The starting design was a 71-residue minibinder, two helices joined by a loop, set against large ribosomal subunit protein uL10 from Alphaproteobacteria.

Target sequence: MRREEKSDLISALQSSLKDANGVFVVENHGLTVKELEGLRNELRPLVSVFKVVKNRLMKLALKDTNFEPVSEMMKRPTAVAVATDGLAVTKVLAKFAEEHPNLTIIGGKMDADVLDKDGIVQLSKLPSLLEIRGTIARILVEPASRLARVSAEYGKKN

Starting binder sequence: SMDELIRRAQRMLATFEPIARRDLAERDRVAASSGSEIDARLIGPSLARDLAETARPLLALIGRIERELRQ

Folding the sequences together gives this model.
């Protein structure tokens, strides 16, 4: 890769990192082309970048960013996902890794949290903000609505 | 009597709603001040669990009222 192409790549990565809420690192140990393309398709709406980048280049792009701690995870040839929706990416990666042993989750960082594989798997199991808001709303409203309904039914019979 | 059961449920509901609203507001405030996205995301499930446990006796009484009304 020429010097100009390396500089352009680093600049593009740095721009993507500014808009990201997460960076995730995985290893590909023999996924088929079809499997990898399936993963790319699922990740496409959730990431600005999903590619193999030479570790030294990626470490340069991470320098002086919120995601610099991810550099310590990049010891072997790895693929990097720069996520615009980090929680959704954890869900895709955790499910894919469970179904495809040839993909190994190394770790990542989401906002302030540095995550290992187990942390990413645990995060993937959290309900979405919308789901939990709906659950809480139901708990608050159900007793009142059921009591009002049964009180009205009782009033009609008397 | 059904009147007594309904009044008891109404009193339990009147106690539950302001406590639940206060707990929700307080935990939202704590989540907003958290430095960790994961810790902030755990507050919602913890609150939902606590509210569900607090509501359980009230829902049980309402269920009893529903069953007795339909016999």
């Amino acid at each position: 890769m020429r010097r100009e192409e390396k500089s352009d790549l680093i600049s593009a990565l740095q721009s993507s990192l500014k808009d990201a809420n997460g960076v995730f690192v995985v290893e590909n140990h023999g996924l088929t082309v079809k499997e990898l393309e399936g993963l790319r398709n699922e990740l496409r709406p959730l990431v600005s970048v999903f590619k193999v980048v030479k570790n030294r280049l990626m470490k340069l792009a991470l320098k002086d960013t919120n995601f610099e701690p991810v550099s310590e995870m990049m010891k072997r040839p790895t693929a990097v996902a720069v996520a615009t929706d980090g929680l959704a990416v954890t869900k895709v990666l955790a499910k894919f890794a469970e179904e495809h042993p040839n993909l190994t989750i190394i770790g990542g960082k989401m906002d302030a949290d540095v995550l290992d594989k187990d942390g990413i798997v645990q995060l993937s199991k959290l309900p979405s903000l919308l789901e939990i808001r709906g659950t809480i709303a139901r708990i608050l409203v159900e007793p009142a609505s059921r009591l009002a309904r049964v009180s009205a039914e009782y009033g009609k019979k008397n | 009597s059904m009147d007594e059961l309904i009044r008891r449920a109404q009193r339990m509901l009147a106690t539950f709603e302001p406590i639940a609203r206060r707990d929700l507001a307080e935990r939202d405030r704590v989540a907003a001040s958290s430095g960790s996205e994961i810790d902030a995301r755990l507050i919602g499930p913890s609150l939902a669990r606590d509210l569900a446990e607090t509501a359980r006796p009230l829902l049980a009484l309402i269920g009893r009222i529903e069953r007795e009304l339909r016999q």

Every structure and every effect on binding described here came from a model's predictions, and none was measured.

The binder lay along a helical stretch of the target. At one end, binder Glu37, Ile38 and Arg41 met target Met110, Leu123 and Leu87, respectively. In the middle, binder Leu13, Leu58, Leu59 and Ile62 gathered around target Pro143, and binder Glu66 formed a salt bridge with target Arg146. Both binder termini lay near target Tyr154. Below, all changes are in the binder, residues numbered above 71 are the target's, and the parent is the best design at that point.

## Variant 1: A48Q/L69D

Binder Ala48 grazed target Ile132, Thr135, Ile136 and Ile139, while Leu69 rested against Val150, Glu153, Tyr154 and Lys157. Predicted affinity fell. Gln48 met Thr135, and Asp69 gained a salt bridge to Lys157 but lost the packing with Tyr154 and sat near the like charge of Glu153. Either polar replacement may have suited its largely nonpolar surroundings poorly.

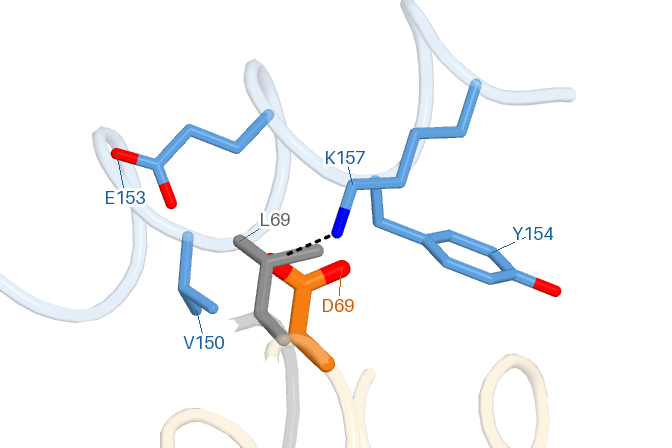
L69D beside target Val150, Glu153, Tyr154 and Lys157, with the old side chain gray, the new one orange and target residues blue. Throughout, dashed lines are the polar contacts of just the one model drawn; only those that persist from model to model count as bonds in the text.

## Variant 2: S36H/A55I/L59W

Ser36 in the binder's loop hydrogen-bonded to target Asp113, Ala55 had no lasting partner, and Leu59 lay against Glu142 and Pro143. Computed binding went down sharply, and the model could not place the binder reliably. Crowding from larger side chains on neighboring helical turns is plausible, though losing the loop's serine could also have mattered.

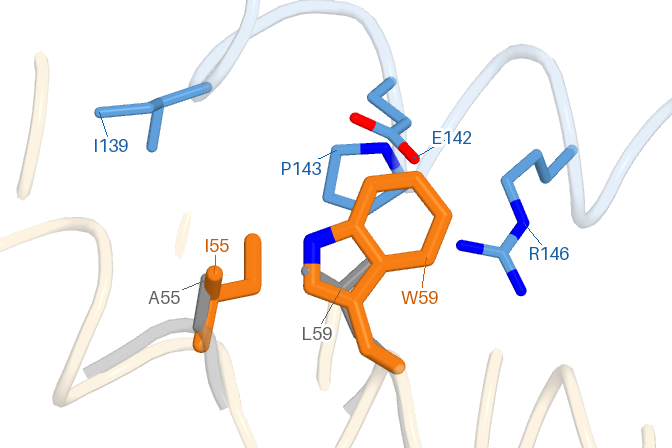
L59W and A55I laid onto the parent's pose, with target Ile139, Glu142, Pro143 and Arg146.

## Variant 3: L24A/G63P/E66Q

Leu24 brushed target Ile136 and Leu140, Gly63 skimmed Arg146, and Glu66 paired with that arginine while touching Val150. The predicted effect was strongly negative, leaving no dependable bound structure. Proline lacks the backbone hydrogen that a helix needs, and glutamine cannot form a salt bridge, so both fold and interface may have suffered.

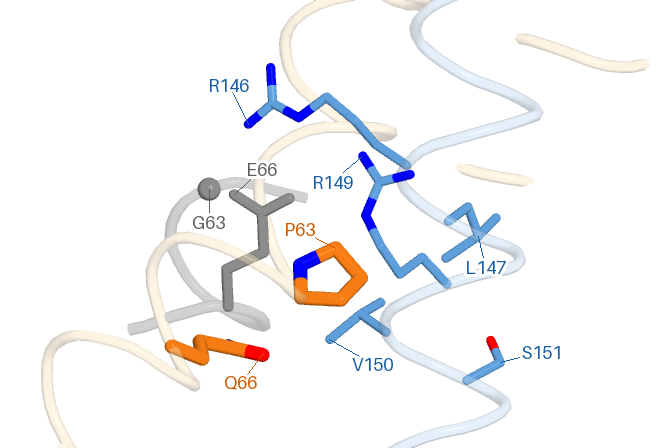
E66Q and G63P superimposed on the parent's pose, with target Arg146, Leu147, Arg149 and Val150.

## Variant 4: S34K/R41L/L69N

Ser34 made no regular contact, Arg41 leaned on target Leu87, and Leu69 covered the patch around Val150. Predicted affinity was about unchanged, and the parent stayed. Lys34 remained free and Leu41 still met Leu87. Asn69 kept Val150, Tyr154 and the backbone hydrogen bond to Lys157, which may have sufficed even though binder Arg70 lost its salt bridge to Glu153.

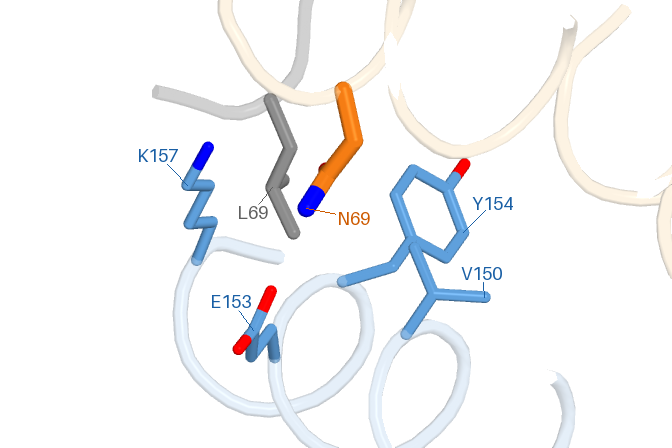
L69N with target Val150, Glu153, Tyr154 and Lys157.

## Variant 5: D3M/E37F/L69I

Asp3 hydrogen-bonded to target Tyr154, which Leu69 also touched, and Glu37 lay on Met110 near the like charge of Asp111. Computed binding held roughly level, and nothing was kept. Met3 touched Tyr154 without the hydrogen bond, and Ile69 preserved most of leucine's contacts. Phe37 added packing with Leu123 and a backbone hydrogen bond to Asp113, but binder Ile38 lost Leu123, so gains and losses may have cancelled.

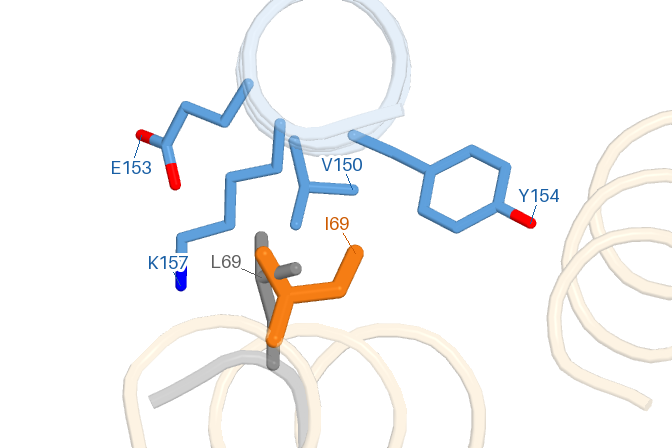
L69I alongside target Val150, Glu153, Tyr154 and Lys157.

## Variant 6: G44I/E66W

Gly44 only just reached target Ile132 and Ile136, and Glu66 held the salt bridge to Arg146. By the model, this variant was far less likely to bind, and its placement was uncertain. Tryptophan removed the charge facing the arginine, while isoleucine added a branched side chain where there may have been little room. Either could account for the loss.

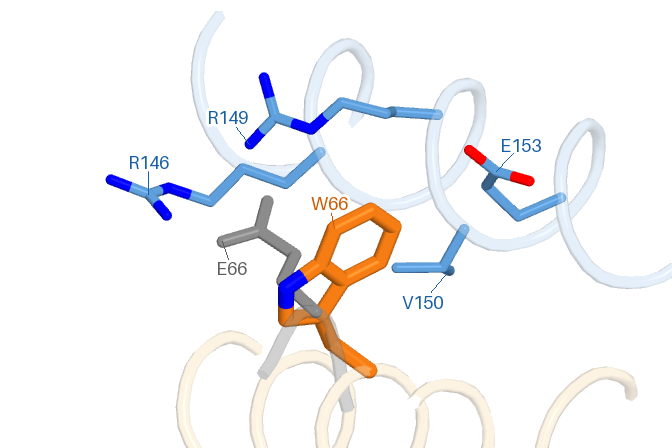
E66W near target Arg146, Arg149, Val150 and Glu153.

## Variant 7: S34K/L69N

Ser34 had no consistent partner, whereas Leu69 touched target Val150, Glu153, Tyr154 and Lys157. The predicted effect was essentially neutral, so the parent remained. Asn69 made the same contacts as in variant 4, and the Arg70 salt bridge again disappeared. Since those two variants differed only by R41L, that change apparently did little in this setting.

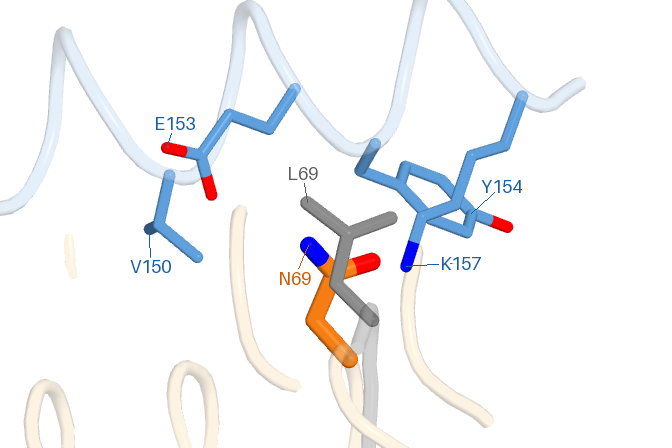
L69N facing target Val150, Glu153, Tyr154 and Lys157.

## Variant 8: F16L/R41W/L69W

Phe16 lightly touched target Ile139 and Pro143, Arg41 met Leu87, and Leu69 sat by Val150 and Tyr154. The modelled interface deteriorated. Leu16 reached Leu140, Trp41 stayed on Leu87, and Trp69 exchanged the backbone hydrogen bond to Lys157 for a hydrogen bond to Glu153. Contacts also shifted elsewhere, with binder Leu47 leaving Ile136, which suggests that the new shapes disturbed the overall fit.

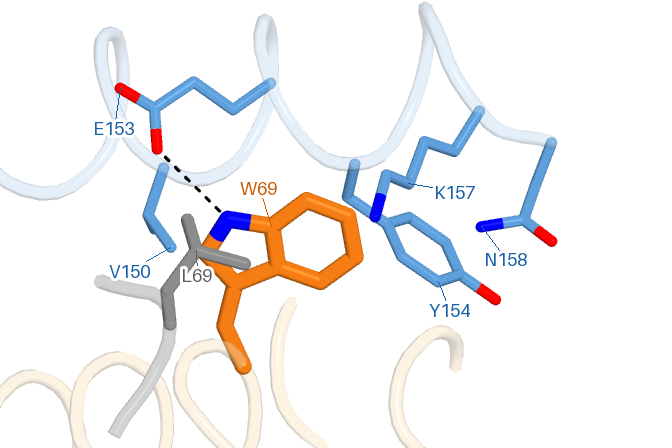
L69W among target Val150, Glu153, Tyr154, Lys157 and Asn158.

## Variant 9: L58K/I62N

Leu58 and Ile62 both pressed against target Pro143, and Ile62 also contacted Arg146 and Leu147. Predicted affinity fell steeply, and no trustworthy complex emerged. Burying a charge or an amide without a polar partner is costly, so the pair probably undermined the hydrophobic center of the interface.

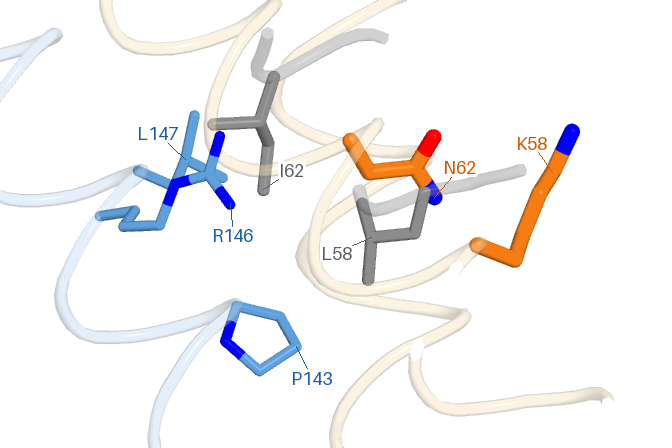
I62N and L58K placed on the parent's pose, with target Pro143, Arg146 and Leu147.

## Variant 10: A48F/L69N

Ala48 made glancing contact around target Thr135 and Ile136, and Leu69 occupied the Val150 patch. Computed binding went down. Phe48 settled against Thr135 and Ile136, and Asn69 behaved as before, but binder Leu13 lost Pro143 and Leu147. Because L69N had been tolerated earlier, the likelier cause was extra bulk at position 48, a reading that also fits variant 1.

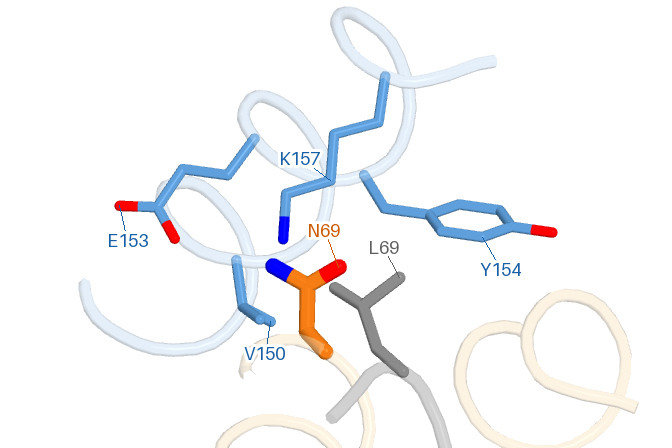
L69N shown with target Val150, Glu153, Tyr154 and Lys157.

## Variant 11: G35V/L58W

Gly35 in the loop grazed target Ala112, and Leu58 rested on Pro143. The variant was much less likely to bind, by the model, which found no convincing arrangement for it. Valine may have restricted a turn that relied on glycine's flexibility, or tryptophan may have been too large for leucine's place.

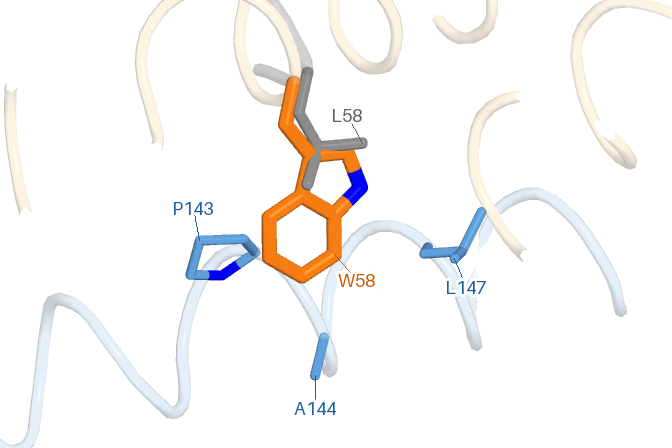
L58W beside target Pro143, Ala144 and Leu147.

## Variant 12: D3M/I62M

Asp3 hydrogen-bonded to target Tyr154, and Ile62 fitted among Pro143, Arg146 and Leu147. The modelled interface deteriorated greatly. Met3 still touched Tyr154, but Met62 traded Pro143 for Val150, and binder Leu13 also came off Pro143. D3M had been part of neutral variant 5, so suspicion falls on I62M. The site seems to need isoleucine's branched shape as well as its hydrophobicity.

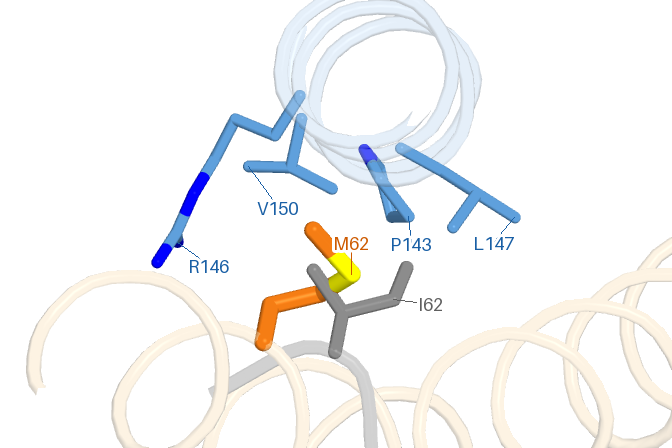
I62M with target Pro143, Arg146, Leu147 and Val150.

## Variant 13: D3Y/L59M/E66V

Asp3 engaged target Tyr154, Leu59 lay over Glu142 and Pro143, and Glu66 paired with Arg146. The predicted effect was large and negative, with the binder's position left unresolved. As in variants 3 and 6, the acid at position 66 was gone. That pattern suggests the salt bridge mattered, although other changes accompanied its removal each time.

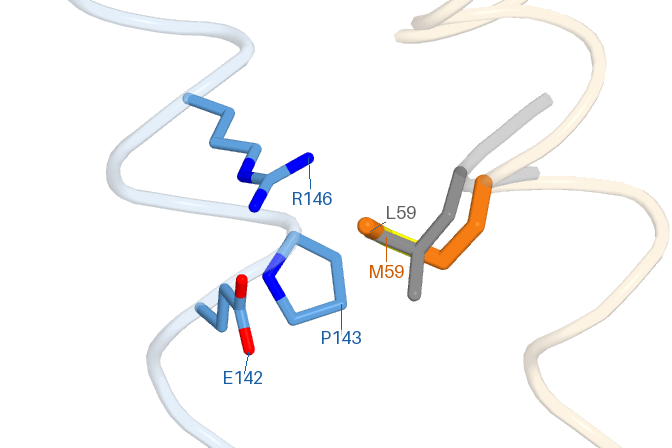
L59M next to target Glu142, Pro143 and Arg146.

## Variant 14: E37R/R41W/I62Q

Glu37 touched target Met110 close to Asp111, Arg41 met Leu87, and Ile62 sat against Pro143, Arg146 and Leu147. Computed binding went far down, and there was no reliable structure to inspect. Any benefit from reversing the charge near Asp111 was evidently outweighed, perhaps by a polar glutamine in the hydrophobic center or by the bulk of Trp41.

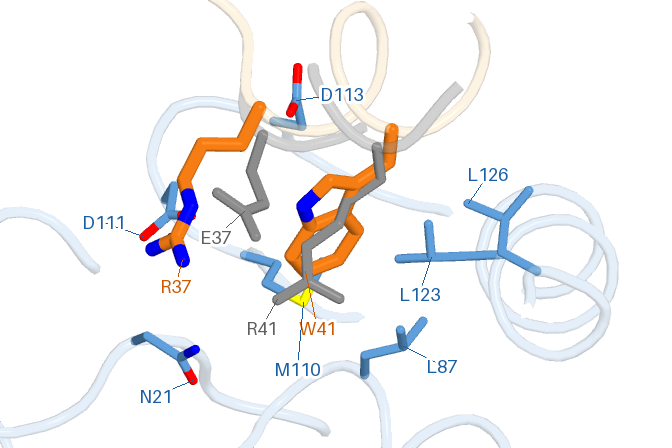
R41W and E37R with target Asn21, Leu87, Met110, Asp111, Asp113, Leu123 and Leu126.

## Variant 15: D28A/S36N/I38E

Asp28 had no stable contact, Ser36 hydrogen-bonded to target Asp113, and Ile38 nestled against Asp113, Leu115 and Leu123. Predicted affinity fell a long way, and the model settled on no clear binding mode. Glu38 would have put a negative charge beside an aspartate and nonpolar leucines, a plausible cause that was not tested separately.

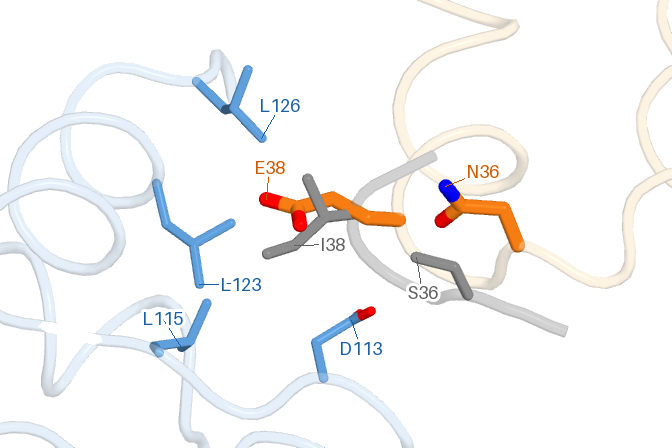
I38E and S36N overlaid on the parent's pose, with target Asp113, Leu115, Leu123 and Leu126.

## Variant 16: A20L/L58V/R70K

Ala20 skimmed target Leu140, Leu58 contacted Pro143, and Arg70 formed a salt bridge with Glu153. The modelled interface deteriorated severely. Leu20 lay against Leu140 and Val58 kept Pro143, while Lys70 found no lasting partner. These contacts do not explain so large a loss, especially as the same salt bridge had vanished harmlessly in variants 4 and 7.

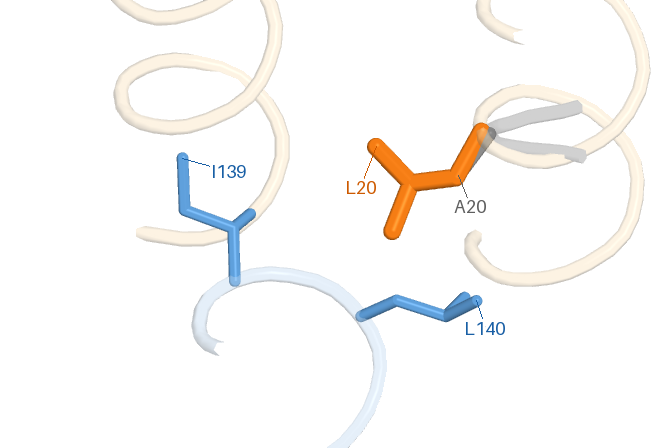
A20L near target Ile139 and Leu140.

## Variant 17: R41L/P45L

Arg41 touched target Leu87, and Pro45 sat against Pro127 and Ile132. Predicted affinity rose, and this variant became the parent. Leu45 kept proline's partners, while Leu41 now reached Leu126, Ser128, Leu129 and Ile132 as well as Leu87. R41L had shown no such reach in variant 4, so replacing the proline may have let the helix adjust and seat Leu41 on this mostly nonpolar surface. P45L was never tried alone.

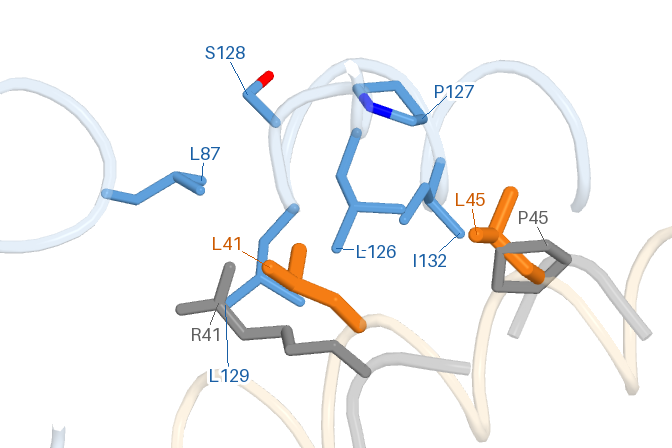
R41L and P45L with target Leu87, Leu126, Pro127, Ser128, Leu129 and Ile132.

## Variant 18: A55V/L59R

In the new parent, Ala55 brushed target Ile139, and Leu59 rested on Glu142 and Pro143. Computed binding stayed about the same, and neither change was carried forward. Val55 and binder Leu51 both packed against Ile139. Arg59 formed a salt bridge with Glu142, but gave up leucine's packing and approached the positive Arg146, which probably offset the gains.

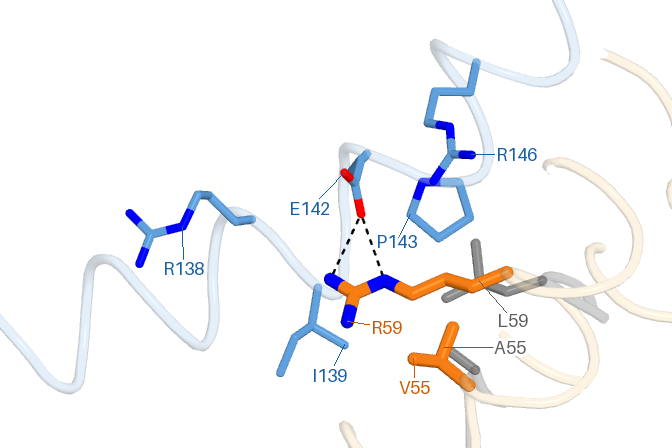
L59R and A55V beside target Arg138, Ile139, Glu142, Pro143 and Arg146.

## Variant 19: D23T/R27F/L69N

Asp23 and Arg27 on the binder's first helix had no persistent target contacts, while Leu69 lay on Val150, Glu153, Tyr154 and Lys157. The modelled interface improved, and the changes were kept. Phe27 spread across Leu129, Ile132, Arg133 and Ile136, Thr23 grazed Ile136, and Asn69 made its familiar contacts. Binder Phe16 also closed onto Ile139 and Pro143, and Ala20 onto Leu140. With L69N previously tolerated without benefit, the gain likely came from replacing the charged pair, letting the first helix cover more hydrophobic surface.

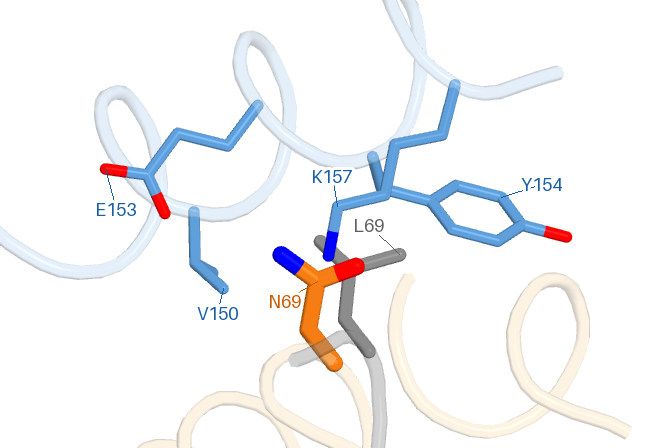
L69N against target Val150, Glu153, Tyr154 and Lys157.

## The final design

The best design was variant 19, carrying D23T/R27F/R41L/P45L/L69N, and by the model it was far more likely to bind than the starting design.

Final binder sequence: SMDELIRRAQRMLATFEPIARRTLAEFDRVAASSGSEIDALLIGLSLARDLAETARPLLALIGRIERENRQ

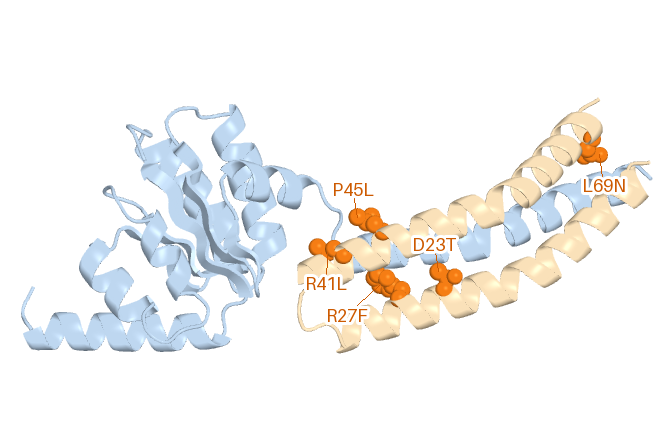
The whole final complex, with the target pale blue, the binder pale orange and the side chains that differ from the start as orange spheres.

## What the target wants

The predictions favor nonpolar coverage of the target from Leu126 to Leu140. In the final binder, Leu41 and Leu45 supplied it from one helix and Phe27, introduced with Thr23, from the other. These gains came in combinations, which are best kept together.

At the center, the predictions favor retaining binder Leu13, Leu58 and Ile62 around target Pro143, with Glu66 opposite Arg146. Every variant that altered position 58, 62 or 66 lost much of its computed binding, even with conservative replacements, though none altered it alone. A hydrophobic Ile38 and a small Ala48 also appear preferable. Position 69 was more forgiving, accepting isoleucine or asparagine, and position 59 accepted arginine alongside Val55.

The modelled results argue against polar or reshaped side chains in the central patch, extra bulk at binder positions 44 and 48, proline within the second helix, and new acids beside target Asp113 or Glu153.